# Fitting an antibody to a fungal A/B barrel protein

The starting design is an antibody Fv that sits with its heavy chain against an acidic, helical patch of the target and its light chain over a neighboring hydrophobic loop. The target is a stress-response A/B barrel domain-containing protein from Dissophora globulifera. Nothing here has been made or tested, so all structures and binding effects are predictions.

Target sequence: MTIAHVVLLKVKPSVSEEKAQEILKALADLREKLPKGVMQSVHLGTNFADHNQGFTHSFTMTFKTKEDLEFYNVSEVHQDVAKNLVFPNIDDVLAVDYNVVDYSYPLI

Starting design: VH: EVQLQQSGAELVKAGASVKLSCPASGLNIKYSELHWVKQRPEQGLEWIGRILPAEGSIKFDPKFQGKATITADTSSNTAYLQLSSLTSEDTAVYYCARGPLFPKIYWGQGTTLTVSS VL: DIQMTQSSSSFSVSLGDRVTITCKATEDVYFFFAWYQQKPGSAPRLLISGAKNLQTGVPSRFSGSGSGKDYTLSITSLQTEDVATYYCQQLVGSTATFGGGTKLEIK

Here is the predicted structure of the unmutated complex.
Amino acid sequence: MTIAHVVLLKVKPSVSEEKAQEILKALADLREKLPKGVMQSVHLGTNFADHNQGFTHSFTMTFKTKEDLEFYNVSEVHQDVAKNLVFPNIDDVLAVDYNVVDYSYPLI
Amino acid sequence: EVQLQQSGAELVKAGASVKLSCPASGLNIKYSELHWVKQRPEQGLEWIGRILPAEGSIKFDPKFQGKATITADTSSNTAYLQLSSLTSEDTAVYYCARGPLFPKIYWGQGTTLTVSS
Amino acid sequence: DIQMTQSSSSFSVSLGDRVTITCKATEDVYFFFAWYQQKPGSAPRLLISGAKNLQTGVPSRFSGSGSGKDYTLSITSLQTEDVATYYCQQLVGSTATFGGGTKLEIK
Repeated sequence: MTIAHVVLLKVKPSVSEEKAQEILKALADLREKLPKGVMQSVHLGTNFADHNQGFTHSFTMTFKTKEDLEFYNVSEVHQDVAKNLVFPNIDDVLAVDYNVVDYSYPLI
Repeated sequence: EVQLQQSGAELVKAGASVKLSCPASGLNIKYSELHWVKQRPEQGLEWIGRILPAEGSIKFDPKFQGKATITADTSSNTAYLQLSSLTSEDTAVYYCARGPLFPKIYWGQGTTLTVSS
Repeated sequence: DIQMTQSSSSFSVSLGDRVTITCKATEDVYFFFAWYQQKPGSAPRLLISGAKNLQTGVPSRFSGSGSGKDYTLSITSLQTEDVATYYCQQLVGSTATFGGGTKLEIK
């Protein structure tokens, strides 16, 4: 039922970390600009992994339903942030959407 | 299996109006971005406009302002294009297309409109 | 608004050719970009989304590249079923303007 929307951003080398954090904050702020309950959670940060293929930053959002993710995707508030802040400042993006599965295994 | 199953061909007299329909299956149009595209015989593709039904937001190419009306009925899962004051220049195939986030787009088969004098 | 220009309206081509079709935007369109194939009597078929993401069922001889304002569709080893008209489209924000199209014709 819960949908995870994971996005990796390859922020341009010419973009400062200060600007990159501004972009991430604008994405986080979408939770409050969307109708209540559409976006359950958002986590975001700078990628410090060595094997990163050039992806510099990431965010993870969760949605209660696939319809909530679809609404987010086409919403004007999201499209404005994508058009005016995100895509002008990146060289690449990778997105992963999946239904969350919670495995519970007996403890040894 | 997303499908946009557009209505059948229309023959309409000049000066009249027509309303073309785009029933959808395999998706909920309420949460979609729906576009209309015109193609005159042996011509290129012209973007007419689009609707975001959940937000009630509609945009048009300026040359279709006043000519075209775009609506959606979420209860019937159908998008509509209405064209007014028809002339021979409106003779074309009209496509509806769904473009949720980024370029994942599905196209209807098109509706042929012929405007007679 | 953003205008899309395809530099050639038609190419004369031979089977087996490598064909390159270009599209130029008046403003950066980033990854809000698509290529379509259209044959007479049919709706356009989406070939490539996000400038380079080949759609399911599209042969691997098709590829897309480019960034910013300049984009390219390439076809290696042209086949008879590839004879069609090709359109680029920008999808920045809520607008969706098309290029004028490039028709491939057999010599």

Numbering runs sequentially along each chain. Antibody residues are marked heavy-chain or light-chain, and all others belong to the target.

Heavy-chain CDR-H1 and CDR-H2 cover Glu67, Glu70, Phe71, Val74 and Glu76. Light-chain Tyr30, Phe31 and Phe32 gather around Phe87, while light-chain Lys52 forms a salt bridge with Asp92. Each mutant is built from, and compared with, the best design so far, called the template.

## The heavy-chain loops

The first mutant combines heavy-chain A54L and L101I. Heavy-chain Ala54 rests on Phe71, and heavy-chain Leu101, in CDR-H3, grazes Asn73. Is this mutant predicted to bind less well than the template? Yes, far less well. Heavy-chain Leu54 keeps Phe71 and heavy-chain Ile101 meets Gln79, while heavy-chain Glu55 leaves Ser75. These modest shifts do not explain so large a drop.

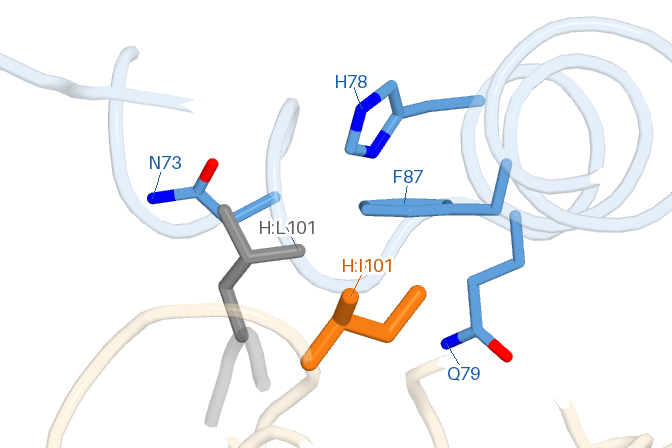
Heavy-chain L101I near Asn73, His78 and Gln79, with the old side chain gray, the new one orange and target residues blue. These views use one predicted model apiece and draw its polar contacts as dashes; the description keeps to bonds found in a majority of the models.

Next come heavy-chain S32Y, L52M and L101P. Heavy-chain Ser32 skims Val74, heavy-chain Leu52 lies against Val74 and Glu76, and heavy-chain Leu101 grazes Asn73. Do these swaps sacrifice predicted binding strength? Yes, a great deal. The complex can no longer be modelled reliably. A bulky tyrosine or a backbone-restricting proline could distort a loop, but no single swap can be blamed.

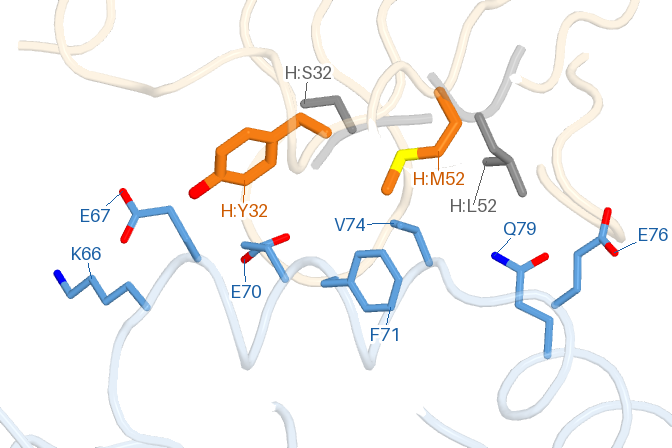
Heavy-chain L52M and S32Y near Glu70, Phe71, Val74 and Glu76.

## Light-chain CDR-L1 and CDR-L3

Light-chain Phe31 spans Phe87, Ile90, Asp91 and Asp92. Is predicted binding better after light-chain F31L, or not? It is worse. Leucine reaches only Phe87, suggesting that the broad ring is needed to cover both the target's loop and the adjoining strand.

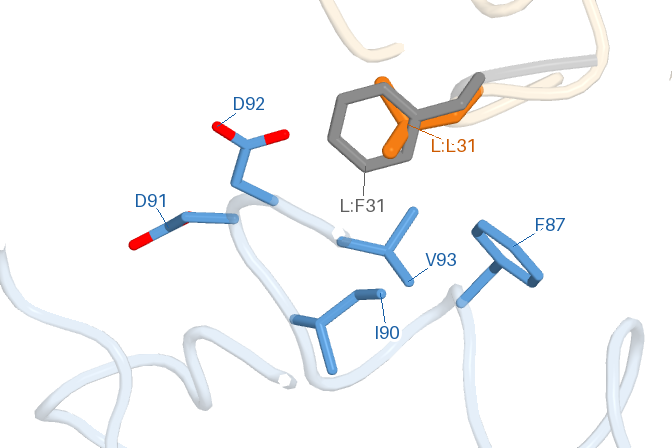
Light-chain F31L beside Phe87, Ile90, Asp91 and Asp92.

Heavy-chain A54L, at the Phe71 contact, now joins light-chain G93N and S94N. In CDR-L3, light-chain Gly93 brushes Gln79 and Lys83, and light-chain Ser94 brushes Gln79. Is this mutant expected to bind less well? No, it binds better in the model, and all three swaps enter the template.

Light-chain Asn94 lies against Gln79 and hydrogen-bonds to the backbone of Val74, plausibly because its amide reaches farther than serine's hydroxyl. Light-chain Asn93 stays peripheral, and heavy-chain Leu54 stays on Phe71. Elsewhere, heavy-chain Ser32 gains a hydrogen bond to Glu70, while heavy-chain Glu33 loses its bond to Gln79. The credit cannot be divided, but this result makes heavy-chain L101I the likelier culprit in the first mutant.

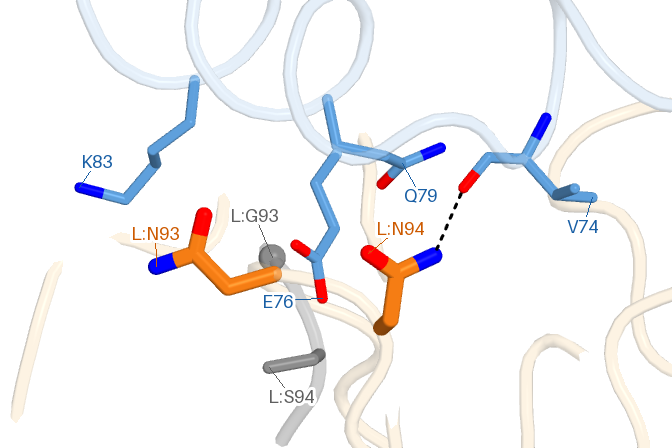
Light-chain S94N and G93N near Val74, Gln79 and Lys83.

## The edges of the interface

Heavy-chain Tyr31 touches Glu67 and Phe71, whereas heavy-chain Pro103 has no lasting contact. Does pairing heavy-chain Y31I with P103Y sacrifice computed strength? Yes, it does. Heavy-chain Ile31 keeps Glu67 but trades Phe71 for Glu70, which heavy-chain Tyr103 also meets. Crowding that carboxylate with greasy groups may be costly, as may losing the loop's proline.

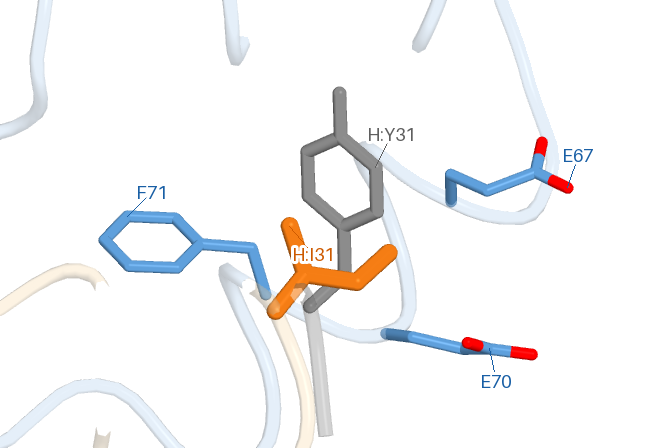
Heavy-chain Y31I beside Glu67, Glu70 and Phe71.

Light-chain Ala51, in CDR-L2, makes no consistent contact with the target. Is modelled binding better after light-chain A51V, or not? Better, yes, and the template takes the swap. Valine does not engage the target either, but light-chain Phe31 picks up contact with Asp92. The larger side chain may support CDR-L1 from behind.

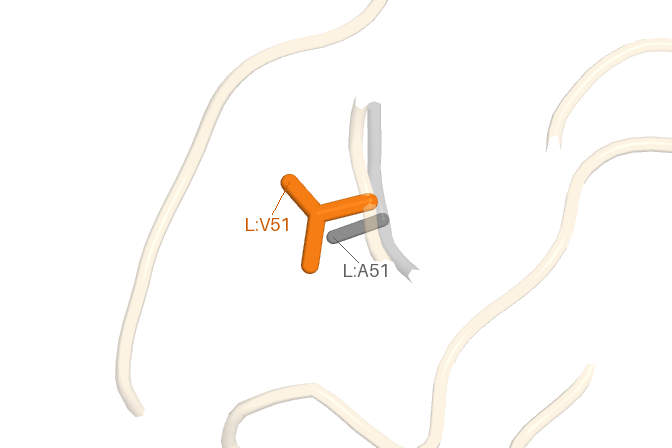
Light-chain A51V, with no target residue close enough to be drawn.

## Around Phe87 and Pro88

Light-chain Tyr30 leans on Phe87 and Pro88. Is the light-chain Y30Q mutant predicted to bind less well? Yes, much less well. Glutamine keeps Phe87 but misses Pro88. Light-chain Phe31 also loses Asp92, and light-chain Phe32 loses Ala82. A flexible polar side chain seems a poor substitute for a flat ring that holds this cluster in place.

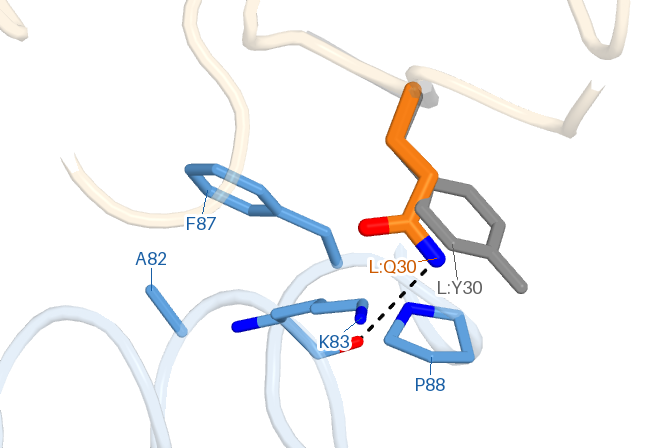
Light-chain Y30Q near Lys83, Phe87 and Pro88.

Light-chain Y30F removes only the hydroxyl from that same ring on Phe87 and Pro88. Does it sacrifice predicted strength? No, strength is about the same, and the template keeps its tyrosine. Phenylalanine retains both partners, so the ring appears to do the work. Aromatic faces commonly stack well against proline.

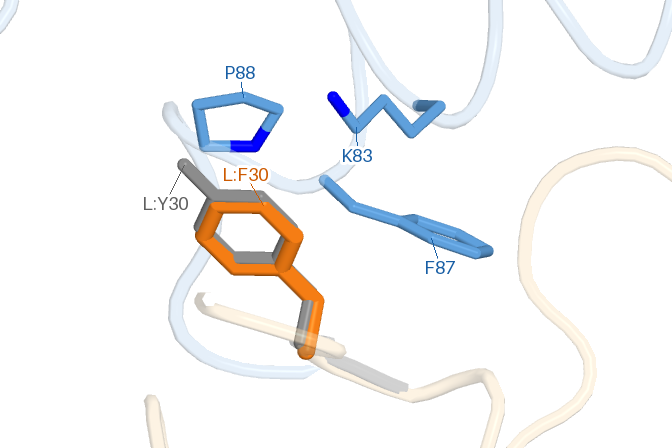
Light-chain Y30F near Lys83, Phe87 and Pro88.

Another mutant couples light-chain Y30Q with N94S, changing both the ring on Phe87 and Pro88 and the amide that contacts Val74 and Gln79. Is computed binding better, or not? It is far worse. Pro88 is lost again, and light-chain Ser94 makes a backbone hydrogen bond with Gln79 in place of the bond to Val74. Heavy-chain CDR-H2 also loosens around Ser75 and Glu76. Since light-chain Y30Q is so damaging alone, the serine's share is unclear.

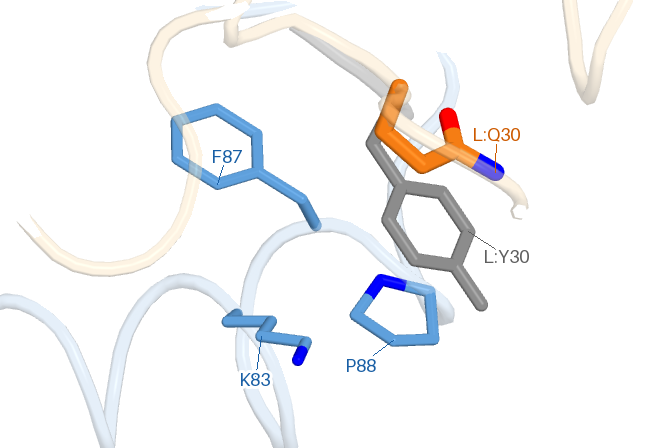
Light-chain Y30Q, from the double mutant, near Lys83, Phe87 and Pro88.

## The acidic patch and Phe71

Heavy-chain Y31G and L101Y replace the tyrosine on Glu67 and Phe71 and a leucine that now just reaches Gln79. Is this mutant expected to bind less well? No, about as well, and the template stands. Heavy-chain Gly31 only skims the helix, while heavy-chain Tyr101 settles against Asn73. Either the original tyrosine contributes little or the new one offsets its loss.

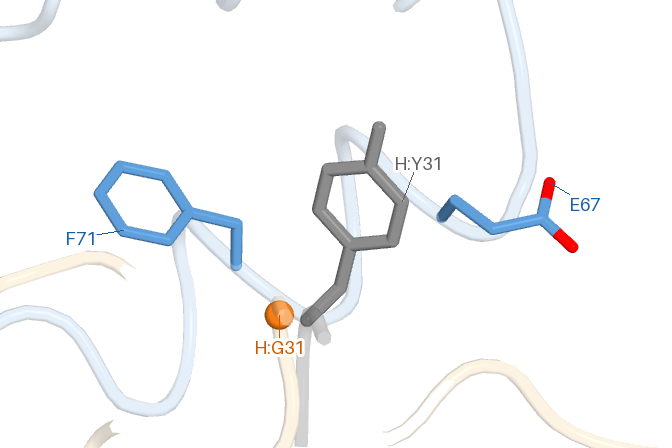
Heavy-chain Y31G near Glu67 and Phe71.

Now heavy-chain Y31K and P103A accompany light-chain F31L. Heavy-chain Tyr31 touches Glu67 and Phe71, heavy-chain Pro103 stands clear, and light-chain Phe31 covers Phe87, Ile90 and Asp92. Do the swaps sacrifice modelled strength? Yes, they do. Heavy-chain Lys31 keeps both contacts and adds a salt bridge to Asp68, and heavy-chain Ala103 brushes Val74. Light-chain Leu31, however, again holds only Phe87. That swap is harmful alone and may mask any benefit from the lysine.

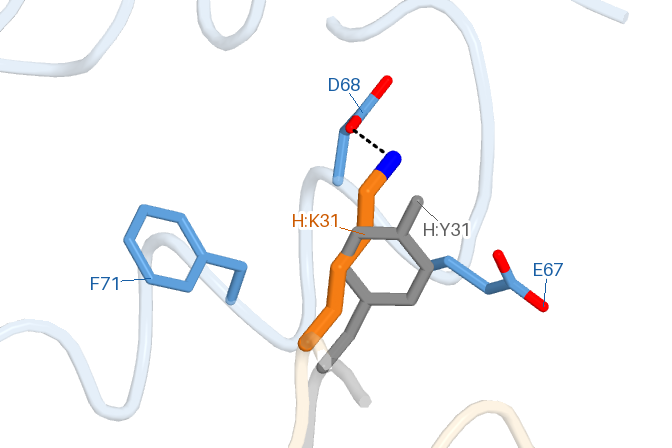
Heavy-chain Y31K beside Glu67, Asp68 and Phe71.

Heavy-chain Leu52 lies against Val74 and Glu76. Is predicted binding better after heavy-chain L52S, or not? Not better, but essentially unchanged, so leucine stays. Serine gives up both partners and only grazes Phe71, while heavy-chain Glu55 moves against Glu76. The leucine's contacts seem to be dispensable, or easily made up by a neighbor.

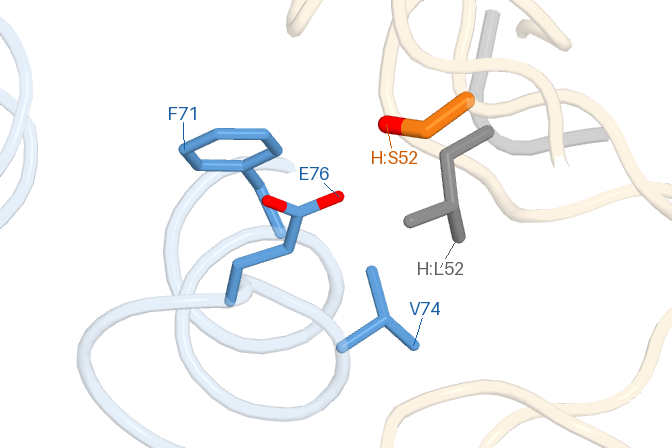
Heavy-chain L52S near Phe71, Val74 and Glu76.

Heavy-chain Y31K is next paired with heavy-chain E33L. The tyrosine touches Glu67 and Phe71, and the glutamate sits on Val74. Is this mutant predicted to bind less well? No, better, and it becomes the template.

Heavy-chain Lys31 again bridges to Asp68, and heavy-chain Leu33 gives Val74 a hydrophobic partner. Adding a positive charge and removing a negative one probably suits this acidic surface, though neither swap is tried alone. The gain comes despite the loss of heavy-chain Arg50's salt bridge with Glu76 and heavy-chain Ser32's hydrogen bond to Glu70.

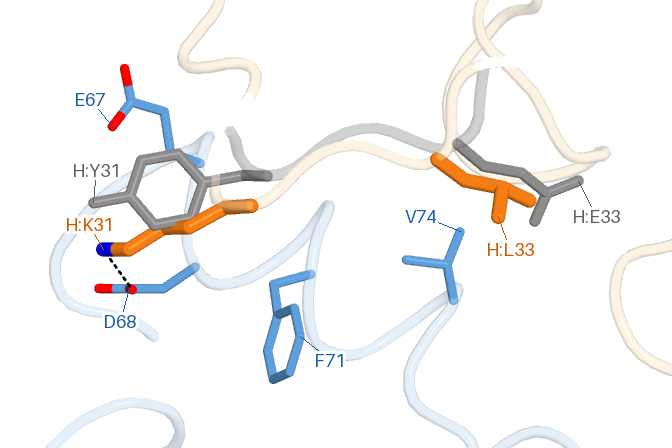
Heavy-chain Y31K and E33L near Glu67, Asp68, Phe71 and Val74.

## Between Lys83 and Phe87

Light-chain Phe32 contacts Lys83 and Phe87, and light-chain Leu91 lightly meets Gln79. Does combining light-chain F32Y and L91I sacrifice computed strength? Yes, strength falls. Light-chain Tyr32 keeps both partners, and light-chain Ile91 loses a contact that was already faint. The contacts offer little explanation, although the added hydroxyl or the altered branching might fit poorly.

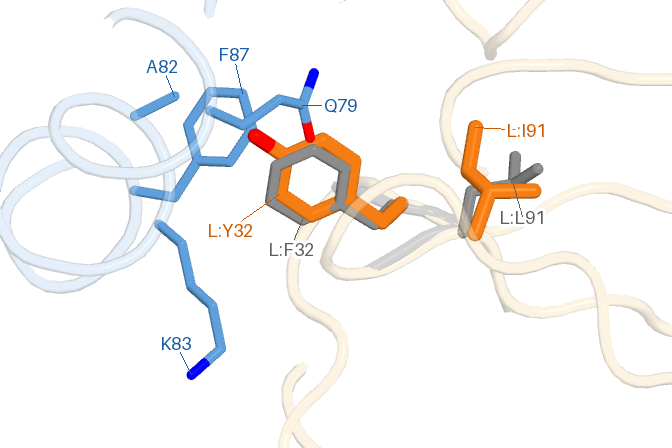
Light-chain F32Y and L91I near Gln79, Lys83 and Phe87.

Light-chain F31L and F32L replace the ring on Phe87, Ile90 and Asp92 and the ring on Lys83 and Phe87. Is predicted binding better, or not? It is worse. Light-chain Leu31 misses Ile90, and light-chain Leu32 misses Lys83, which light-chain Asn93 now touches. Leucine again seems to cover too little surface, though the second swap's own cost is unknown.

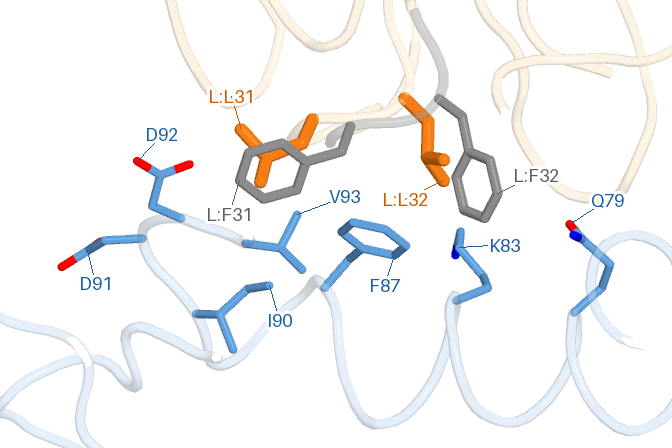
Light-chain F31L and F32L near Lys83, Phe87, Ile90 and Asp92.

## The whole interface

The best design carries heavy-chain Y31K, E33L and A54L with light-chain A51V, G93N and S94N. It is predicted to bind far better than the starting design, and its interface is modelled with confidence.

Final design: VH: EVQLQQSGAELVKAGASVKLSCPASGLNIKKSLLHWVKQRPEQGLEWIGRILPLEGSIKFDPKFQGKATITADTSSNTAYLQLSSLTSEDTAVYYCARGPLFPKIYWGQGTTLTVSS VL: DIQMTQSSSSFSVSLGDRVTITCKATEDVYFFFAWYQQKPGSAPRLLISGVKNLQTGVPSRFSGSGSGKDYTLSITSLQTEDVATYYCQQLVNNTATFGGGTKLEIK

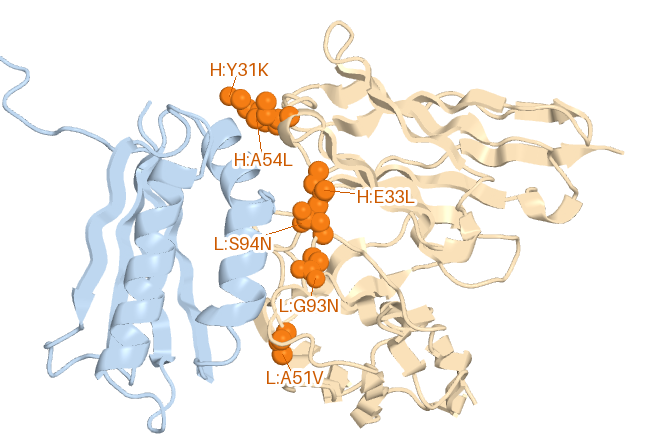
The final complex, with the target pale blue, the antibody pale orange and side chains that differ from the start as orange spheres.

The predictions most clearly favor aromatic rings around the target's Phe87: tyrosine or phenylalanine at light-chain 30 to reach Pro88, and phenylalanine at light-chain 31 to reach Ile90 and Asp92. They also support keeping light-chain Phe32 against Lys83 and placing valine at light-chain 51, away from direct contact.

On the helical side, the favored design covers Phe71 and Val74 with leucines at heavy-chain 33, 52 and 54, although position 52 tolerates serine. It answers Asp68, Glu70 and Asp92 with heavy-chain Lys31, heavy-chain Arg98 and light-chain Lys52, respectively. Light-chain Asn94 hydrogen-bonds to the backbone of Val74, and heavy-chain Ser57 to Glu76. Evidence for these choices comes mostly from combined swaps or unchanged residues.

The predictions argue against glutamine at light-chain 30 and leucine at light-chain 31. More tentatively, they discourage isoleucine or proline at heavy-chain 101 and replacing heavy-chain Pro103, swaps that appear only in weaker combinations.